The site on this BlaI/MecI/CopY family transcriptional regulator from Planctomycetota posed a problem of mixed chemistry. Its helices presented leucine, valine and phenylalanine side chains among arginines, glutamates and a histidine, so a minibinder had to cover greasy surface while accommodating the charged and polar groups around it.

Target sequence: MAESELSKRERQIMDIVFQLGEATAADVHQRLPDPPTYTAVRTMMRLLEEKGLLQHHIVGRRYVYSPVRSPQAEGRSALRRVISVFFGGSLEDALAAHLSDPALKLDSAEMERLRSVIEQANEATSRNRSAKSKRKGQR

Starting minibinder, 91 residues: GPQEIGNDLLALLIRIAAGGPKSKREVARPVDDLIAQARAAREENRRRGRPESPRVPALFEMADWLQSLLATKTLSEIIQEVRNALADVAS

Backbone model:
């Protein structure tokens, strides 16, 4: 799920694909140190796609993989890294630490606004689920 | 000490998510300060032969993302992207 839980081989594959921008399994196989079989590389790239870290398009009859990148994924990665290295890994713990720090004060209105922003995002997710249920529930 | 930089960054993100900035300049100025701090830390570590703290790359990564938003998005869109990132991390 998170990039930090990738195996050594999975990380090596992702690095190669990021360096090339896009890559076939053959491109990756040629560049791996102590490469596993070509078939094993194909399987690992498919599994990385199933994990949501690679996507593919087809050129001729070949799968060409590229990293899944979106503004939301880049923002999540950057923010998680900040929370990890400055605040020990949890946004809630980071917010609690701010509330306990007399040098950096968030007033009640700022905290309530942040809570509201998070709740609104969760409600948008719930509406998307409800819309799907309506379509399925017409049976 | 170094925790203050992280605290300031989180406060900036919270202010953006709350809709506090009135213009893109009010986002851009603190991002420029963040970049200046990260560059100064990297240069000082290089000059003294110290290993780079993982906090420095984290500051650059966040600044890069915010600068990309500043270059490509309206203020309203920037606010929404920051809200989305906070909500995803919080969930």
């Amino acid at each position: 799920m998170a990039e930090s839980e990738l195996s050594k081989r999975e990380r090596q594959i992702m690095d190669i694909v990021f360096q090339l921008g896009e890559a076939t399994a053959a491109d990756v196989h040629q560049r791996l140190p102590d490469p596993p079989t070509y078939t094993a590389v194909r399987t690992m790239m498919r599994l990385l796609e199933e994990k949501g870290l690679l996507q593919h398009h087809i050129v001729g009859r070949r799968y060409v993989y590229s990293p899944v990148r979106s503004p939301q994924a880049e923002g999540r990665s950057a923010l998680r890294r900040v929370i990890s290295v400055f605040f020990g890994g949890s946004l809630e713990d980071a917010l609690a630490a701010h509330l306990s720090d007399p040098a950096l004060k968030l007033d009640s209105a700022e905290m309530e606004r942040l809570r509201s922003v998070i709740e609104q995002a969760n409600e948008a997710t719930s509406r998307n689920r409800s819309a799907k249920s309506k379509r399925k529930g017409q049976r | 000490g170094p925790q203050e930089i992280g605290n300031d960054l989180l406060a900036l993100l919270i202010r953006i998510a709350a809709g506090g900035p009135k213009s893109k300049r009010e986002v851009a100025r603190p991002v420029d300060d963040l970049i200046a701090q990260a560059r100064a830390a990297r240069e000082e570590n290089r000059r003294r032969g110290r290993p780079e703290s993982p906090r420095v790359p984290a500051l650059f990564e966040m600044a890069d993302w915010l600068q990309s938003l500043l270059a490509t998005k309206t203020l309203s869109e920037i606010i929404q992207e920051v809200r989305n990132a906070l909500a995803d991390v919080a969930s």

Every structure here was computed, and every statement about binding is a prediction drawn from a modelled interface, with nothing measured. The binder met the target through its first, third and fourth helices. Each variant was built from, and compared with, the best design up to that point, called the parent.

The L9F+R83Y variant's engagement with the target likely faded. In the parent, binder Leu9 on the first helix rested against target Val82, while binder Arg83 on the fourth only grazed target Val117. The variant could not be placed reliably on the target, so the contacts could not show which aromatic ring was unwelcome.

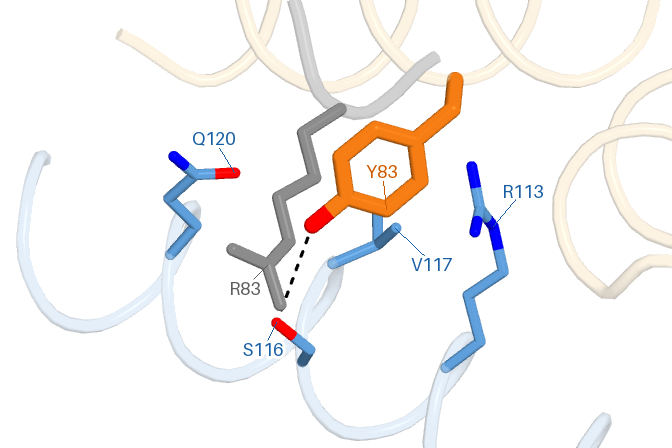
The R83Y substitution, with the old side chain in gray, the new one in orange, and target Arg113, Ser116, Val117 and Gln120 in blue. Only one of the repeated predictions is pictured each time, with dashes for its possible hydrogen bonds; only those that persist from model to model count as bonds in the text.

With L10H+D88Q introduced, the prediction was looser binding. Binder Leu10 had sat among target Phe87, Ala94 and His98, and binder Asp88, on the fourth helix, had formed a salt bridge with target Arg76. No dependable pose emerged. A polar ring in a largely nonpolar patch and the loss of a charge pair were both plausible costs.

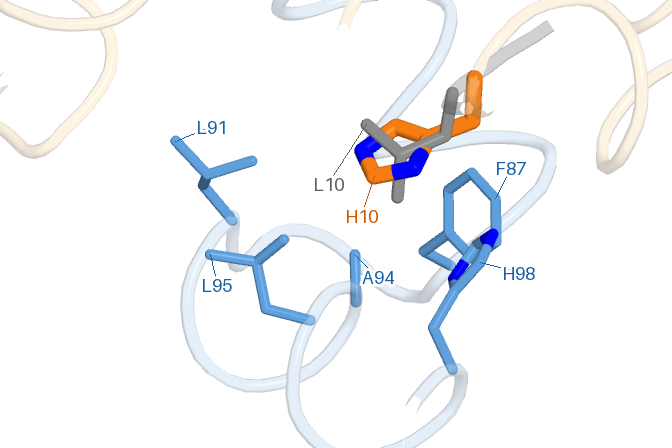
L10H laid onto the parent's pose, near target Phe87, Leu91, Ala94, Leu95 and His98.

Binding with N7V+W65H was predicted to hold. Binder Asn7 had a backbone hydrogen bond to target His98, whereas valine leaned on target Phe87. On the third helix, histidine lost the hydrogen bond from binder Trp65 to the backbone of target Pro71 but lay against Pro71, Glu74 and Gly75. Packing may have made up for the missing bonds, and the parent was retained.

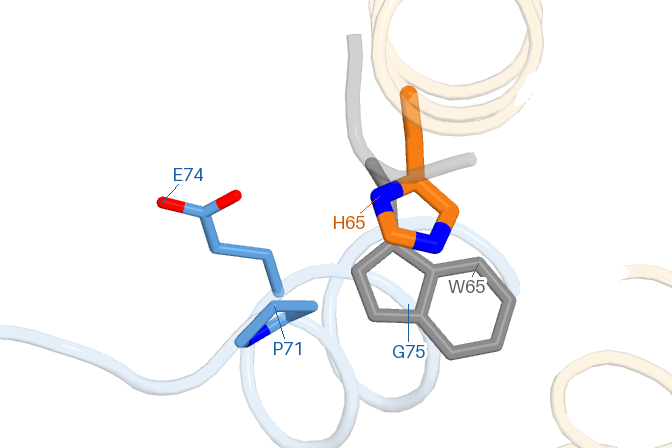
W65H beside target Pro71, Glu74 and Gly75.

The L10D+L59F variant's engagement likely fell sharply. Binder Leu59, on the third helix, had touched target Phe86, but the variant gave no trustworthy pose for comparison. The likelier liability was binder Asp10, since a carboxylate is costly to strip of water and leucine had occupied a greasy spot by target Phe87 and Ala94. The pair did not isolate that effect.

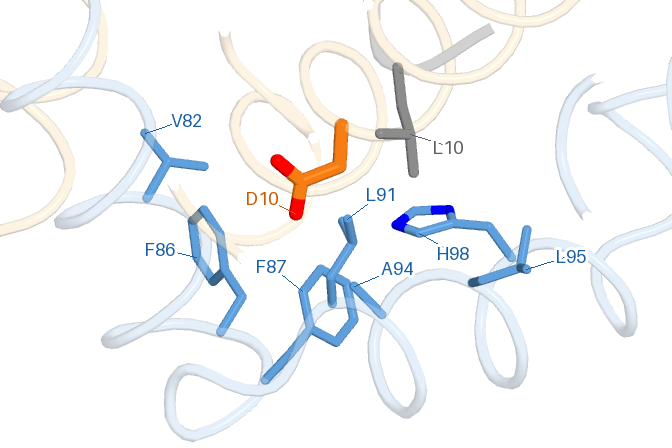
L10D with surrounding target residues, including Phe87, Ala94, Leu95 and His98.

Introducing W65S+D88W left predicted binding steady. Serine gave up the broad contact of binder Trp65 and merely brushed target Gly75. Binder Trp88 lost the salt bridge but lay along target Arg76 and Arg80, whose long side chains can pack against an indole. Either the changes offset each other or neither mattered much, and neither was kept.

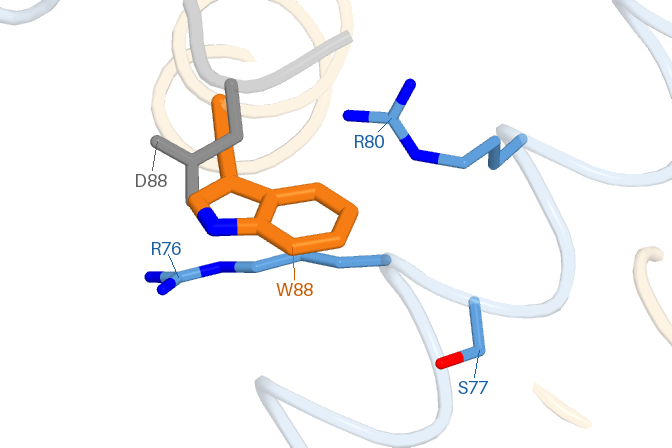
D88W beside target Arg76, Ser77 and Arg80.

Computed binding with I14L+D88E held. On the binder's first helix, Leu14 met target Leu95 and Leu114 as isoleucine had. Binder Glu88 preserved the salt bridge to target Arg76 and added a backbone hydrogen bond to Arg80. Binder Arg15 and Ala18 also reached target Leu106 and Glu110, respectively, yet these conservative substitutions did not displace the parent.

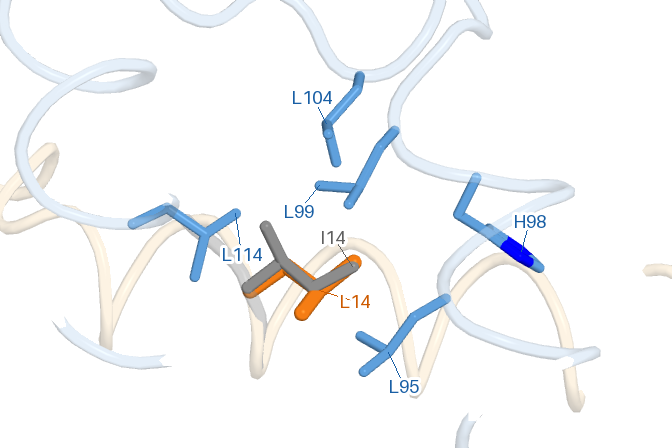
I14L, with the parent laid onto the new pose, near target Leu95, His98, Leu99, Leu104 and Leu114.

The G20A+L59F variant's engagement likely intensified. Binder Gly20, in a loop, had made no lasting contact, while alanine lightly touched target Leu106 and Glu110. Binder Phe59 packed against target Phe86, as leucine had. Binder Ile14 and Arg15 now both met target Leu104, with Arg15 hydrogen bonding to its backbone. Alanine may have steadied the loop, or the two aromatic rings may have paired well. Both substitutions entered the new parent.

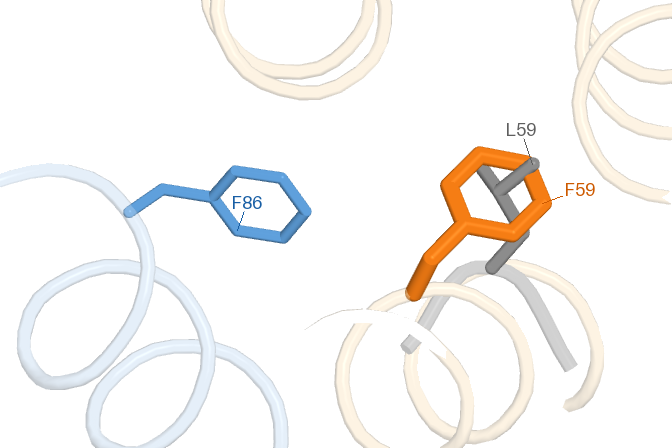
L59F beside target Phe86.

With A58S+R83K introduced, much looser binding was predicted. On the third helix, binder Ser58 kept alanine's contacts with target Arg81 and Val82, and binder Lys83 stayed against target Val117. The losses lay elsewhere: binder Ile14 left target Leu104, binder Pro57 left target Arg81, and binder Arg15 lost a hydrogen bond to the backbone of target Lys105. Burying a hydroxyl may have been costly, but the local contacts did not explain so large a drop.

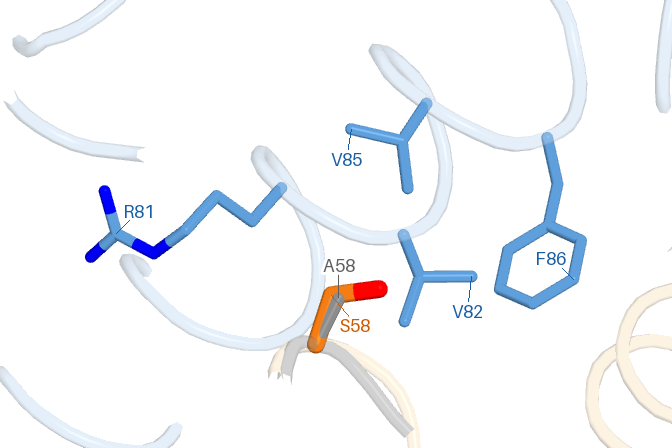
A58S, with the parent laid onto the new pose, near target Arg81, Val82, Val85 and Phe86.

Binding with I14A+A20V was expected to hold. Binder Ala14 touched target Leu114 in place of the Leu95, His98 and Leu104 reached by isoleucine. Binder Val20 settled against target Glu110, and binder Leu10 picked up target Leu95. These gains may have compensated for the smaller side chain, but the parent stayed.

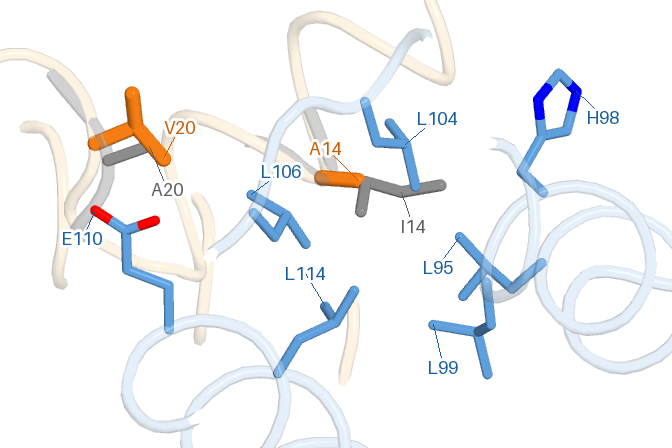
I14A+A20V with target residues including Leu95, Leu104, Glu110 and Leu114.

The N7H+A11F variant's engagement likely weakened. Binder His7 still hydrogen bonded to target His98. Binder Phe11 spread over target His98, Asp101, Ala103 and Leu104, where alanine had made only glancing contact. However, binder Gln3 lost its hydrogen bond to the backbone of target Phe86, and binder Arg15 no longer packed against target Leu104, suggesting that the added bulk shifted the first helix.

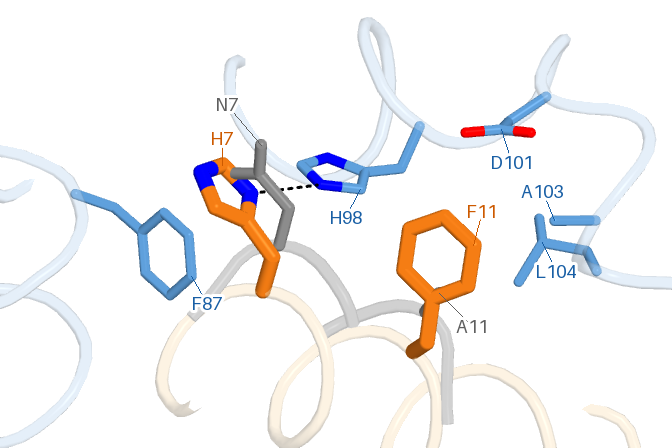
N7H+A11F near target Phe87, His98, Asp101, Ala103 and Leu104.

Introducing L10F+F59L gave tighter predicted binding. Binder Phe10 kept leucine's contacts with target Phe87, Ala94 and His98 and extended to Leu91 and Leu95. Binder position 59 returned to leucine, still against target Phe86, while binder Pro57 slipped off target Arg81. Fuller coverage of the nonpolar patch was the likeliest explanation, consistent with the poorer histidine and aspartate variants at position 10. This variant became the parent.

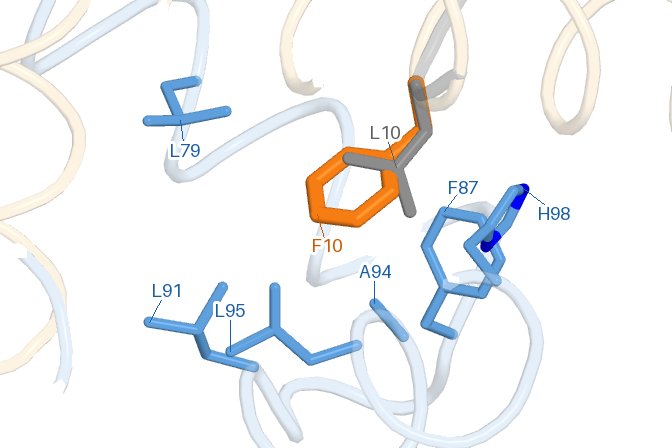
L10F among target Leu79, Phe87, Leu91, Ala94, Leu95 and His98.

Modelled binding with P2E+E81Y improved. Binder position 2 only skimmed target Phe86, whether proline or glutamate. On the fourth helix, binder Glu81 had scarcely reached target Pro71 and Gln72, but tyrosine packed against both, and binder Phe10 gained target Ile83. Aromatic rings often sit well on proline, which may explain the gain, although the glutamate could have contributed. Both substitutions were carried forward.

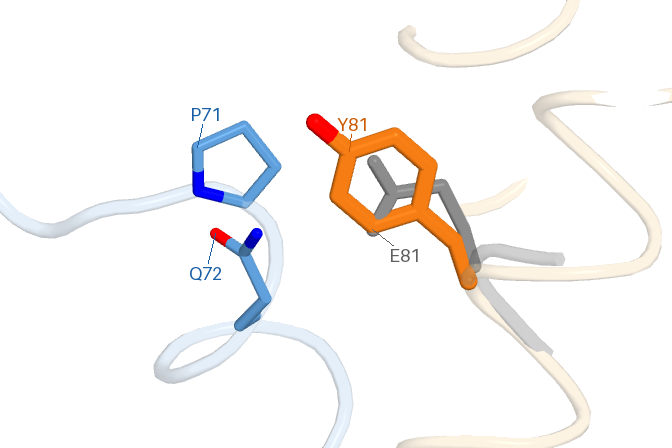
E81Y beside target Pro71 and Gln72.

The R15L+L69Y variant's engagement likely remained steady. Binder Leu15 stayed against target Leu104 but lacked arginine's hydrogen bonds to the backbone of Leu104 and Lys105. On the third helix, binder Tyr69 turned a faint contact with target Pro71 into a fuller one. Other contacts came and went, including the loss of that between binder Tyr81 and target Gln72. The trade appeared even, and the parent was unchanged.

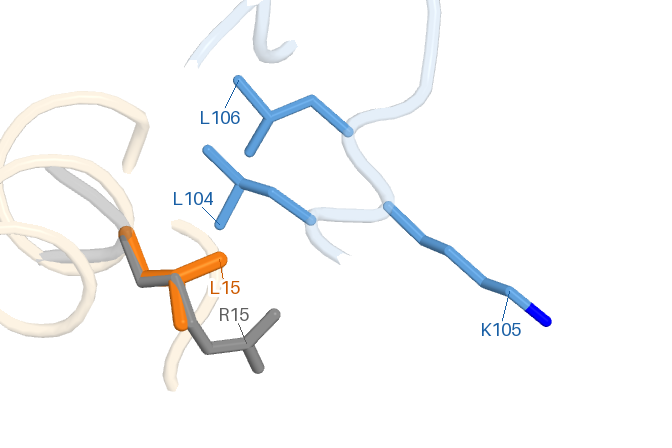
R15L, with the parent laid onto the new pose, near target Leu104, Lys105 and Leu106.

With R83A+L86F introduced, the prediction was tighter binding. Binder Arg83 had held its positive charge near target Arg113, and alanine removed that charge while still touching target Val117. Also on the fourth helix, binder Phe86 spanned target Leu79 and Leu91, where leucine had reached only Leu79. Binder Glu61 gained a hydrogen bond to target Ser77, though binder Phe10 let go of target Leu91. Reduced repulsion, better packing or both may have helped, and the pair passed into the parent.

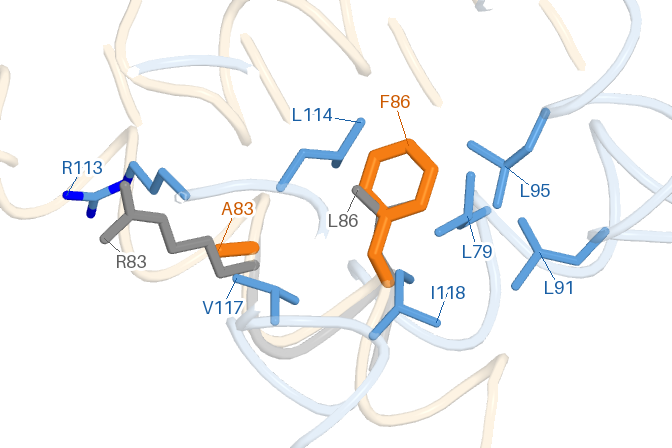
R83A+L86F with target residues including Leu79, Leu91, Arg113 and Val117.

Binding with A11V+I14M was computed to hold. Binder Val11 met target His98, Asp101, Ala103 and Leu104, and binder Met14 added target Leu99 and Leu114 to isoleucine's contacts. Against that, binder Asn7 lost its backbone hydrogen bond to target His98, and binder Phe10 lost target Ile83. The wider contact brought no clear benefit, so neither substitution was kept.

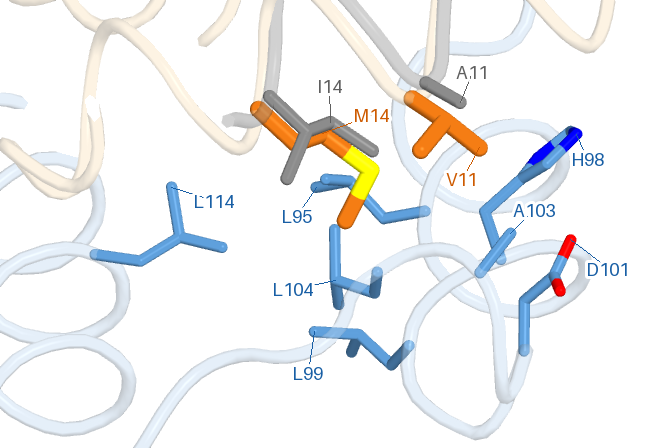
A11V+I14M with target residues including His98, Leu99, Leu104 and Leu114.

The I14R+A20Q variant's engagement likely faded a great deal. Binder Arg14 still touched target Leu95 and His98 but no longer Leu104, and binder Arg15 lost its hydrogen bond to that residue's backbone. A new hydrogen bond from binder Gln20 to target Glu110 did not rescue the variant. Charge among the target's leucines was the probable cause, since variants with leucine, alanine or methionine at binder position 14 had all held level.

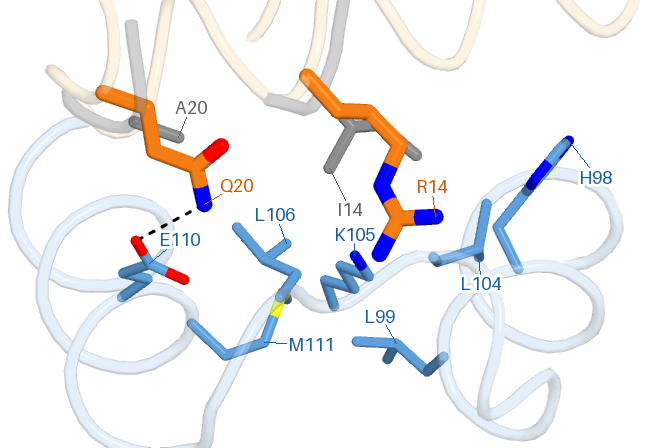
I14R+A20Q with target residues including His98, Leu104, Lys105 and Glu110.

The best design overall was the R83A+L86F variant, which carried L10F+G20A+P2E+E81Y+R83A+L86F relative to the start and was predicted to bind far better than it.

Final sequence: GEQEIGNDLFALLIRIAAGAPKSKREVARPVDDLIAQARAAREENRRRGRPESPRVPALFEMADWLQSLLATKTLSEIIQYVANAFADVAS

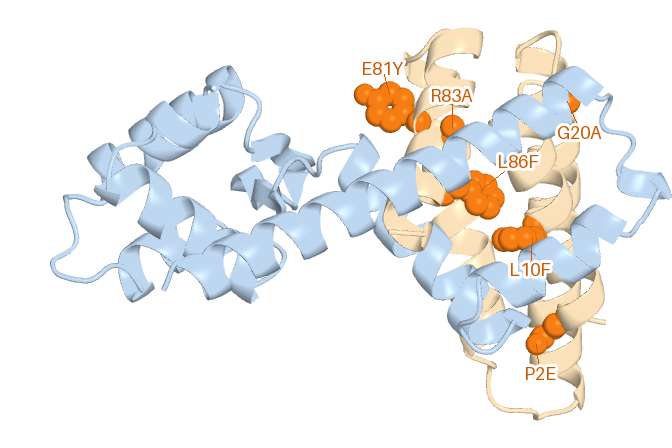
The final complex, with the target in pale blue, the binder in pale orange and side chains that differ from the start as orange spheres.

Taken together, the predictions favored a nonpolar centre with aromatic residues at selected binder positions: phenylalanine at 10 against target Phe87, Ala94, Leu95 and His98, phenylalanine at 86 against target Leu79 and Leu91, and tyrosine at 81 against target Pro71. Each arrived with a second substitution, so its individual worth remained an inference. Binder Leu9, Leu59, Met62 and Val89 extended the hydrophobic surface, position 14 accepted several nonpolar side chains, and the best design had alanine at 20, 58 and 83.

Around that centre, binder Gln3, Arg15, Arg55 and Trp65 hydrogen bonded to the target backbone, while binder Glu61 and Asp88 paired with target Arg81 and Arg76, although positions 15, 65 and 88 tolerated replacement in some variants. The predictions argued against polar or charged residues at binder position 10 and arginine at 14. More tentatively, they disfavored serine at 58, positive charge at 83 near target Arg113, and rings at both 7 and 11, where extra local contact came with losses elsewhere along the helix.